Mutations in a minibinder against nitrogen regulatory protein P-II

The starting design was a 74-residue helical minibinder that lay with its third helix against nitrogen regulatory protein P-II from Spirochaetia. All structures and binding outcomes described here were predicted by computation, and none was measured in an experiment.

Target sequence: MNLLIISLLDLDYKEDVLLALQSAGIQTASVWDAQNLNRSLESEFSVFSGFFSGGDPHKDEKLIIFSHIKDKSEAKEFISNLEAGGVPLTKDDILNMYVVPASLVFSQETGLIE

Starting binder sequence: NLSFEEAKALFARLLVEAERKWGGNFTRDAAEAISIIAESLKRADEVKGDPRMHERHMRKARLALLWLAYNLSQ

Here is the predicted structure of the unmutated complex.
């Protein structure tokens, strides 16, 4: 059992990512709103950044998507489906993806699994 | 990547397969995928003069087509 973590950097692709998860059979995703903690102090003082950038409220917004998956093949299928859909993953900074082994899992569906 | 006409043709083929498999008793996920494909293709056609918006809707249609195909493979 593995934990799939997606850091969605470009929210224009939110619906595309959700559909790609479905197309790979990944149906237990939780979506969290997040903000990019910019490494620059200017970004932490967003009042100045919004003032100069015309007030784009979405510039630092991200989503973090969590799901449990059986193995890496489901995550690979998710990436393949995004590319087949026309999402330019290698050209643009759209998302980062991580697969983490889970040593212990509990859910209503499966109960306790080691 | 599938063009608009190729996506319509694939959708028609997958609808035939869905009717054969489920006889009109579509799963919730299959029915949802069908709805998204139909709406996305409609919107892609409506905005065909705007390449960015057209492609945004085409991406949704292609991904939902893959979702429907997944449901048919189960």
């Amino acid at each position: 059992m593995n934990l799939l973590i997606i850091s969605l950097l470009d929210l224009d692709y939110k619906e595309d990512v959700l559909l790609a998860l479905q197309s790979a059979g990944i149906q237990t995703a939780s979506v969290w709103d997040a903000q990019n903690l910019n490494r620059s102090l200017e970004s932490e003082f967003s009042v100045f950044s919004g003032f100069f950038s015309g007030g784009d409220p979405h510039k630092d917004e991200k989503l973090i998507i969590f799901s449990h998956i059986k193995d890496k093949s489901e995550a690979k299928e998710f990436i393949s489906n995004l590319e087949a859909g026309g999402v330019p993953l290698t050209k643009d900074d759209i998302l980062n993806m991580y697969v983490v082994p889970a040593s212990l899992v509990f859910s209503q569906e499966t109960g306790l699994i080691e | 990547n599938l063009s608009f006409e190729e996506a319509k043709a694939l959708f028609a083929r997958l609808l035939v397969e869905a009717e054969r498999k489920w006889g009109g008793n579509f799963t919730r996920d299959a029915a949802e995928a069908i709805s998204i494909i139909a709406e996305s293709l409609k919107r892609a056609d409506e905005v065909k003069g705007d390449p960015r918006m057209h492609e945004r809707h085409m991406r949704k249609a292609r991904l939902a087509l893959l979702w429907l195909a997944y449901n048919l493979s189960q």

The early part of helix 3 made charged contacts: the binder's Arg52, Arg59 and Lys60 formed salt bridges with the target's Asp12, Asp16 and Glu15, respectively. In the middle, binder Arg62 hydrogen-bonded to the backbone of target Gly85, and binder Leu63 sat among target Asp16, Leu19, Ala20, Asn81 and Gly85. Farther along, the binder's Leu66, Trp67 and Tyr70 covered a surface that included the target's Asn81, Gln22, Ser23 and Gly25. Each mutant was compared with its parent, the best design up to that point.

The first mutant changed Leu63 to Ser and Tyr70 to His, and was predicted to impair binding severely. It could not be placed reliably on the target, so its new contacts were unknown. A small, polar serine would probably leave the space around Leu63 unfilled, and histidine offered a smaller ring to target Ser23 and Gly25, but the two effects could not be separated.

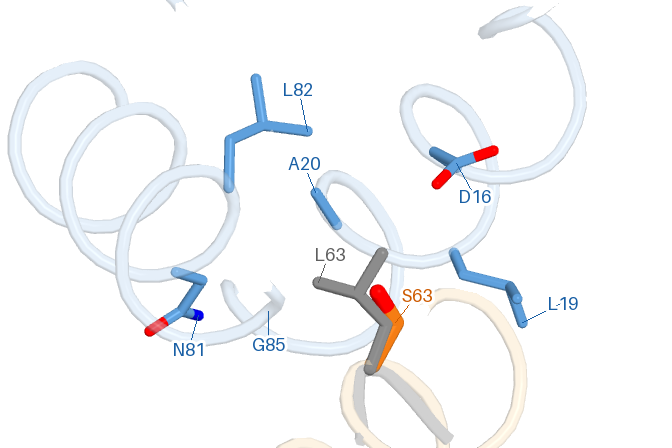
Leu63 to Ser, overlaid on the parent's pose, with the old side chain in gray, the new one in orange, and target residues including Leu19, Ala20 and Gly85 in blue. Here and below, any dashes link polar atoms that lie close in one sampled model; a bond that most other predictions lack is treated as absent in the text.

Changing Asp29 to Glu together with Leu63 to Ala also greatly impaired predicted binding, and left no dependable pose. Asp29, on helix 2, had only grazed target Gln27, whereas Leu63 had been central. Alanine is nonpolar but has little of leucine's reach, so lost packing seemed the likelier cause.

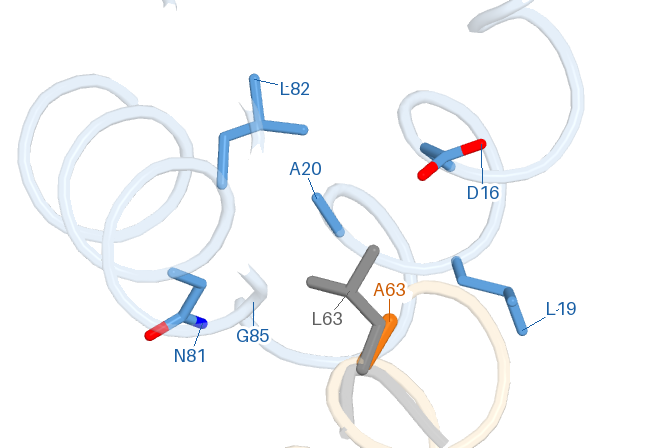
Leu63 to Ala, superimposed on the parent's pose near target Asp16, Leu19, Ala20 and Asn81.

Leu63 to Phe, made alone, was predicted to impair binding sharply. The mutant had no clear position on the target. Phenylalanine is hydrophobic too, so the result suggested that the space between target Leu19, Ala20 and Gly85 selected for shape and could not accommodate a broad, rigid ring.

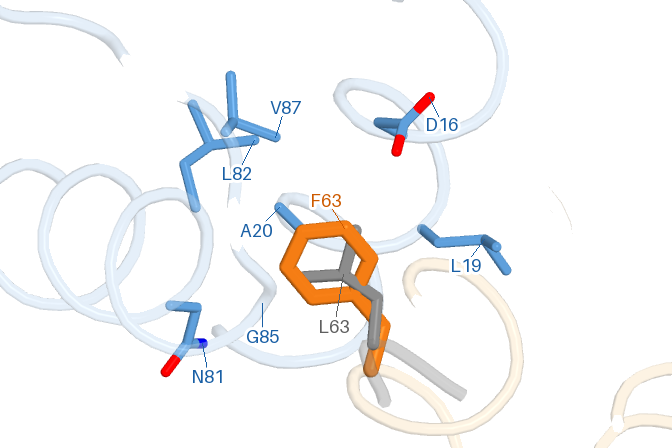
Leu63 to Phe among target residues including Leu19, Ala20, Leu82 and Val87.

With Ala64 to Met, on helix 3, predicted binding was heavily impaired. Ala64 had made no lasting contact with the target, and the mutant's placement was uncertain, so contacts did not explain the loss. The longer side chain may have crowded its neighbors.

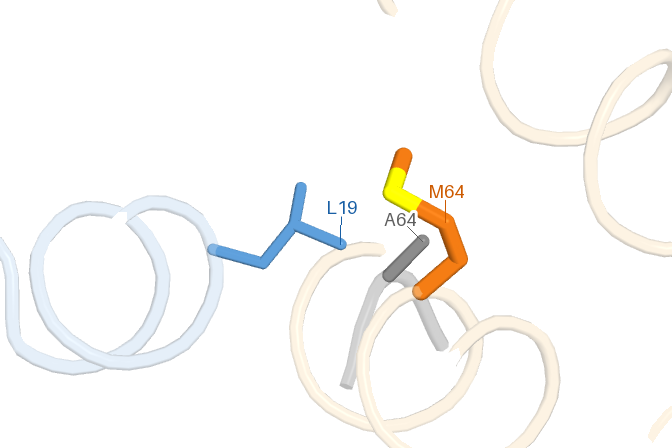
Ala64 to Met beside target Leu19.

Lys21 to Gln removed a positive charge from helix 1 and was predicted to impair binding greatly. Lys21 had no consistent partner on the target, yet the mutant yielded no trustworthy complex. The contacts offered no reason for this.

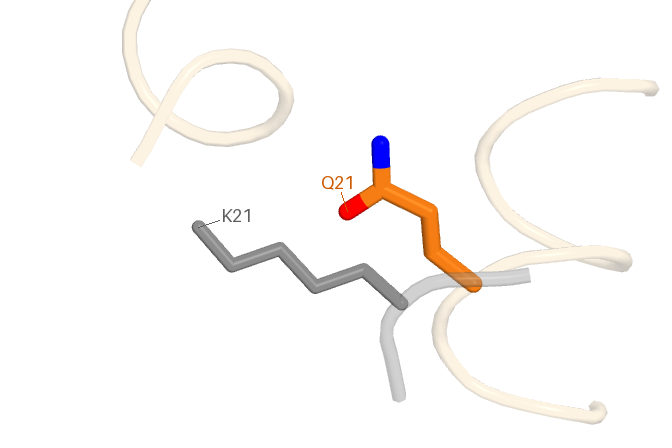
Lys21 to Gln, with no target residue near enough to show.

Lys60 to His, on helix 3, was predicted to improve binding greatly. Lysine had rested against target Glu15 and Leu19 and formed a salt bridge with Glu15. Histidine gave up that bridge but still touched both residues, and it added packing and a hydrogen bond with target Asp16. Elsewhere, binder Asn1 gained hydrogen bonds to the backbone of target Glu83 and Ala84, and binder Arg56 to that of target Asp12. A compact ring able to hydrogen-bond may have seated the helix better than a long, flexible lysine. This mutant became the parent.

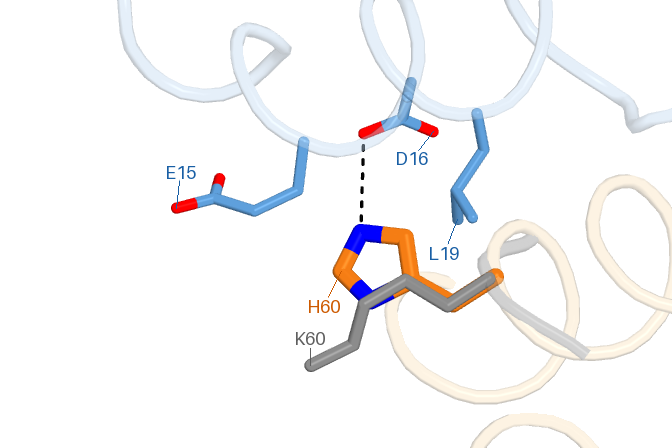
Lys60 to His with target Glu15, Asp16 and Leu19.

Combining Arg56 to Leu with Trp67 to Tyr strongly impaired predicted binding, and no reliable pose emerged. In the parent, Arg56 had bonded to the backbone of target Asp12 and formed a salt bridge with target Glu15, neither of which a leucine side chain can do. Trp67 had covered target Leu19, Gln22 and Ser23. This mutant alone could not show which mutation mattered.

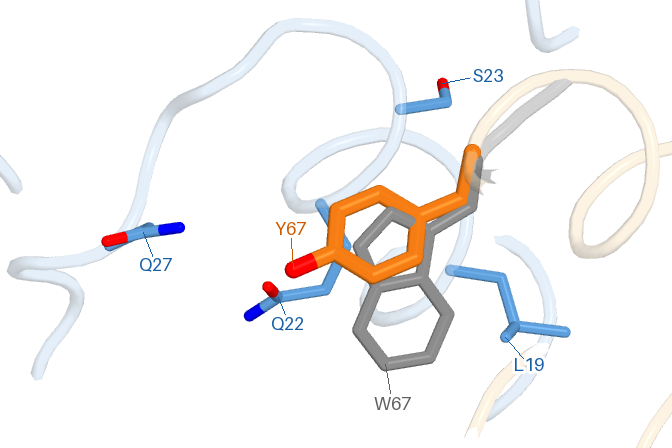
Trp67 to Tyr, overlaid on the parent's pose near target Leu19, Gln22 and Ser23.

A mutant carrying Arg59 to Ala and Leu66 to Asn was predicted to impair binding severely. Arg59 had lain against target Tyr13, Gly86 and Val87 while pairing with Asp16, and Leu66 had touched target Asn81. The new contacts could not be established, but alanine lacks both the length and the charge of arginine, and asparagine would make position 66 polar. Either could have contributed.

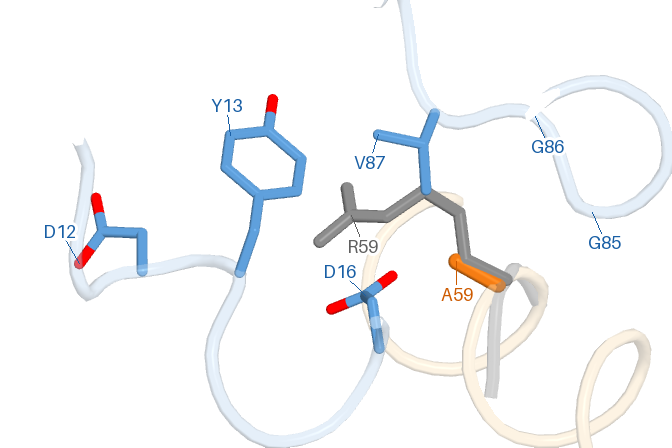
Arg59 to Ala, placed on the parent's pose with target Tyr13, Asp16, Gly86 and Val87.

When Arg62 to Thr was paired with Trp67 to Thr, predicted binding was impaired by a wide margin. Thr62 still touched target Gly85 but lost the hydrogen bond to its backbone. Thr67 kept target Gln22 and Ser23 and bonded to the Ser23 backbone, but no longer reached Leu19. The binder also lost Asn1's hydrogen bonds and His60's packing against target Glu15. The new bond apparently could not offset these scattered losses.

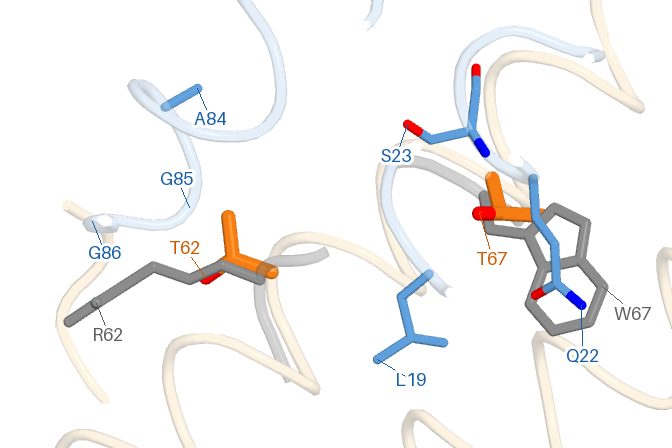
Trp67 to Thr and Arg62 to Thr, with target residues including Leu19, Gln22, Ser23 and Gly85.

Leu63 to Ala with Tyr70 to Leu was predicted to impair binding greatly, and the binder's position became uncertain. The mutations shortened the side chain facing target Leu19 and Ala20 and removed the ring over target Ser23 and Gly25. The result fitted a need for leucine at position 63, although position 70 may have shared the blame.

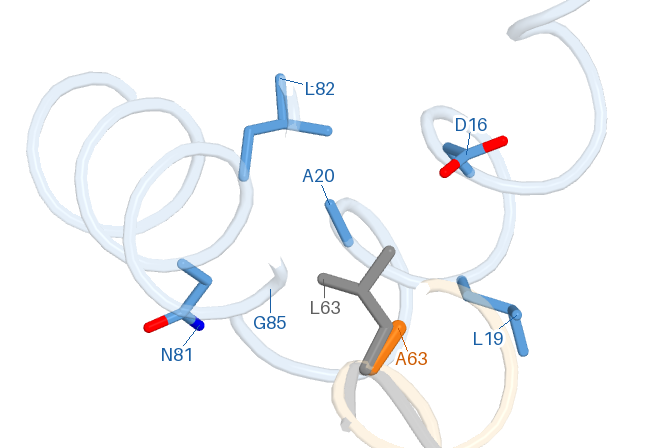
Leu63 to Ala, superimposed on the parent's pose beside target Asp16, Leu19, Ala20 and Gly85.

Phe26 to Pro, in a binder loop, was predicted to improve binding. Neither residue made sustained contact with the target, so the interface did not account for the gain. Proline restricts the backbone and may have steadied the loop leading into helix 2. The new parent carried both Pro26 and His60.

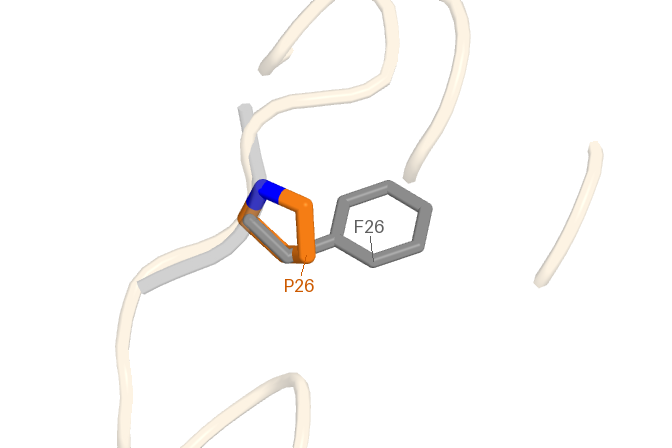
Phe26 to Pro, with no target residue close enough to appear.

Asn1 to Pro and Leu66 to Phe together improved predicted binding. At the binder's amino terminus, Pro1 rested against target Gly86, replacing asparagine's hydrogen bonds to the backbone of target Glu83 and Ala84. Phe66 kept leucine's contact with target Asn81 and extended to Ala84, while binder Leu63 gained contact with target Leu82. Broader packing plausibly outweighed the lost bonds, though neither mutation could be credited alone. Both were carried forward.

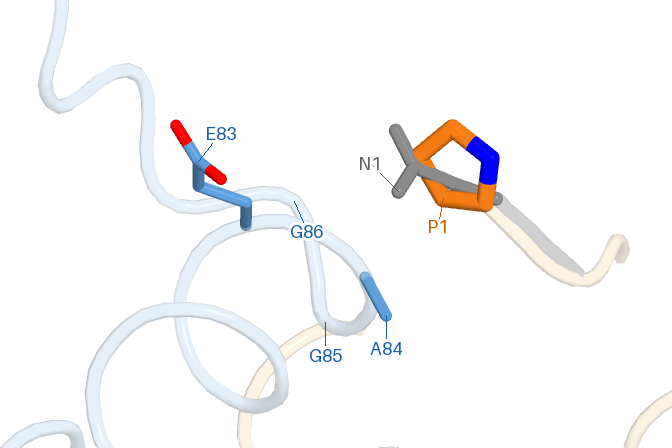
Asn1 to Pro next to target Glu83, Ala84, Gly85 and Gly86.

For Arg59 to Tyr with Arg62 to Asp, the prediction was severely impaired binding, with no credible pose. Tyrosine could not reproduce the salt bridge to target Asp16, nor could a charged aspartate donate a hydrogen bond to the backbone of target Gly85. Removing positive charges and adding a negative one probably also suited this acidic site poorly.

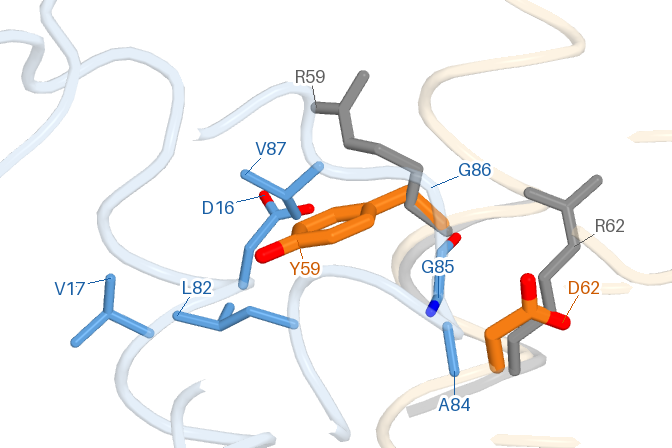
Arg59 to Tyr and Arg62 to Asp, overlaid on the parent's pose near target Asp16, Gly85, Gly86 and Val87.

Phe66 to Leu, combined with Trp67 to Phe, was predicted to impair binding. Leu66 retained target Asn81 but lost Ala84, and Phe67 retained target Gln22 and Ser23 but lost Leu19. The contact between binder Leu63 and target Leu82, which had appeared alongside Phe66, also vanished. Thinner packing was a reasonable explanation, with each mutation's share unresolved.

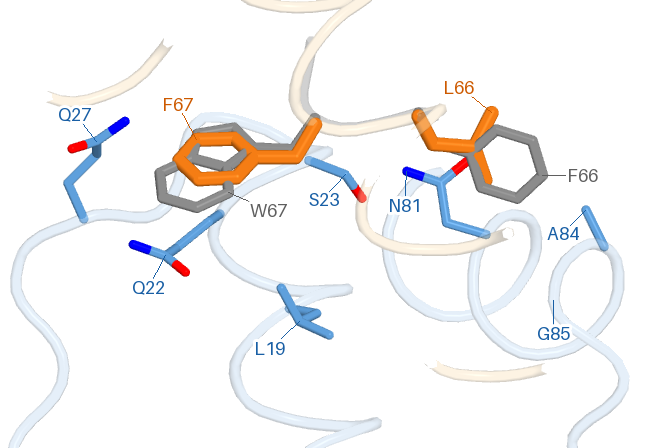
Trp67 to Phe and Phe66 to Leu, with target residues including Leu19, Ser23, Asn81 and Ala84.

On its own, Tyr70 to Thr greatly impaired predicted binding. Tyrosine had lain across target Ser23 and Gly25, and threonine exchanged that packing for a hydrogen bond to the Ser23 backbone. Glycine has no side chain and leaves its backbone open to a flat ring, so that coverage was probably worth more than a hydrogen bond made in competition with water.

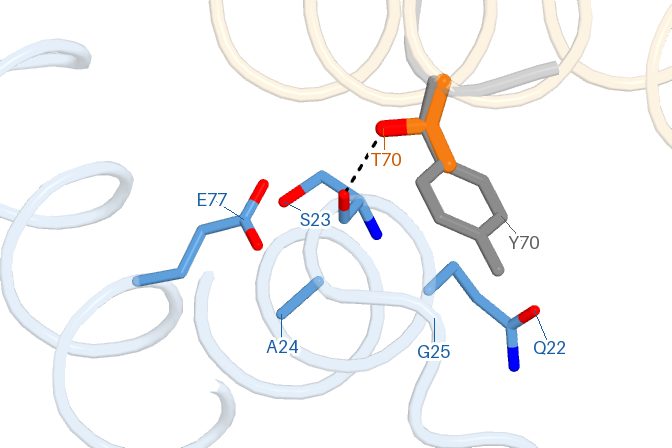
Tyr70 to Thr near target Ser23, Ala24 and Gly25.

Pro1 to Glu with Arg62 to Thr was predicted to impair binding. Glu1 still touched target Gly86 and added a backbone-to-backbone hydrogen bond with target Ala84. Thr62 again met target Gly85 without bonding to it. That both Thr62 mutants fared poorly suggested a role for arginine's long reach, but each had carried another mutation.

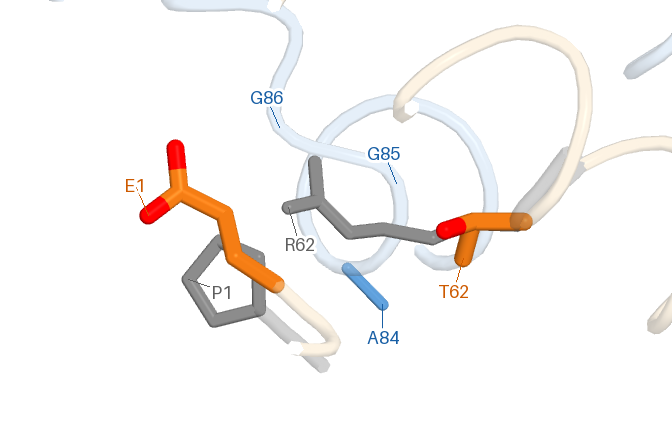
Pro1 to Glu and Arg62 to Thr beside target Ala84, Gly85 and Gly86.

The single mutation Arg59 to Trp was predicted to impair binding sharply, and the complex could not be modelled with confidence. Tryptophan offered ample surface for target Tyr13, Gly86 and Val87 but no charge for Asp16. In line with the alanine and tyrosine mutants, the site appeared to need a long, flexible, positive side chain.

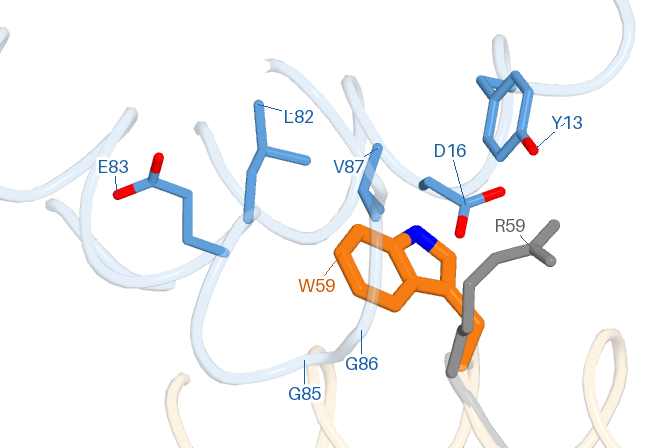
Arg59 to Trp, placed on the parent's pose among target Tyr13, Asp16, Gly86 and Val87.

Trp67 to Tyr, this time alone, left predicted binding essentially unchanged, and the parent was kept. Tyrosine held on to target Gln22 and Ser23 and lost Leu19, so that contact seemed dispensable here. This pointed to Arg56 to Leu as the likelier cause of the earlier loss involving Tyr67, although the parent had changed since. It also suggested that losing target Leu19 did not by itself explain the Phe67 and Thr67 mutants.

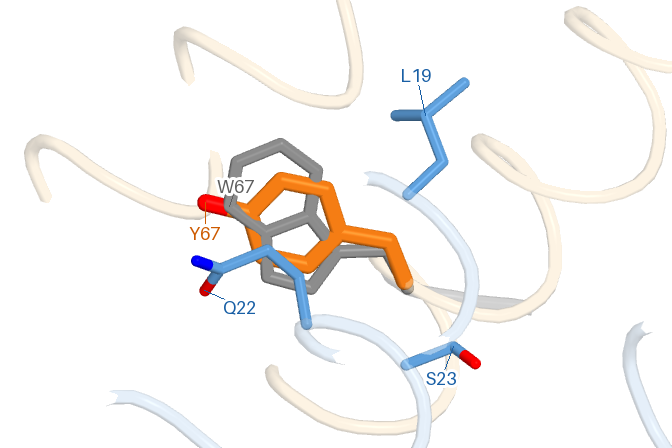
Trp67 to Tyr with target Leu19, Gln22 and Ser23.

The best design overall carried Asn1 to Pro, Phe26 to Pro, Lys60 to His and Leu66 to Phe. It was predicted to bind far better than the start, and its interface was modelled with confidence. Helix 2 supported helix 3, with binder Asp29 hydrogen-bonded to target Gln27 and binder Ile36 against target Leu19.

Final binder sequence: PLSFEEAKALFARLLVEAERKWGGNPTRDAAEAISIIAESLKRADEVKGDPRMHERHMRHARLALFWLAYNLSQ

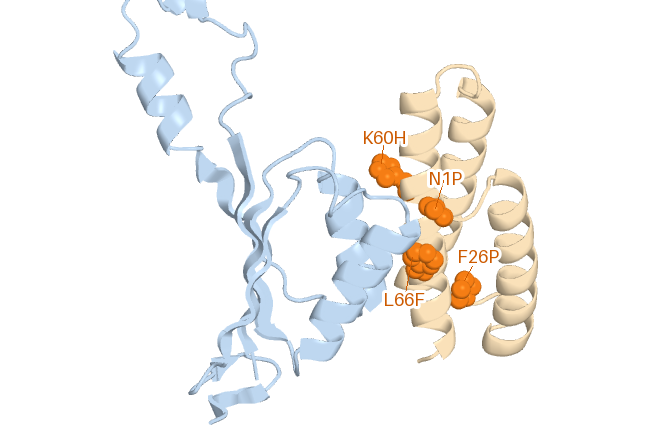
The final complex, with the target in pale blue, the binder in pale orange, and side chains that differ from the start as orange spheres.

Against this target, the predictions favored a helix that was positively charged at one end of the site and aromatic at the other. Facing the target's acidic Asp12, Glu15 and Asp16, they favored arginine at binder position 59, histidine over lysine at 60, and probably arginine at 56. Arginine also seemed preferred at 62, where it reached the backbone of target Gly85. At the center they favored leucine at 63, since a larger ring fared badly, as did every mutant with a smaller residue there. Beyond it they accepted tryptophan or tyrosine at 67 and favored tyrosine at 70. Phenylalanine at 66 and proline at 1 were favored as a pair, and away from the interface so was proline at 26 on its own, while Lys21 and Ala64 were better kept than changed to glutamine and methionine. The changes to avoid, by these predictions, were removing the arginines at 56, 59 and 62, resizing Leu63, and trading aromatic packing for a short polar side chain, even one that gained a hydrogen bond.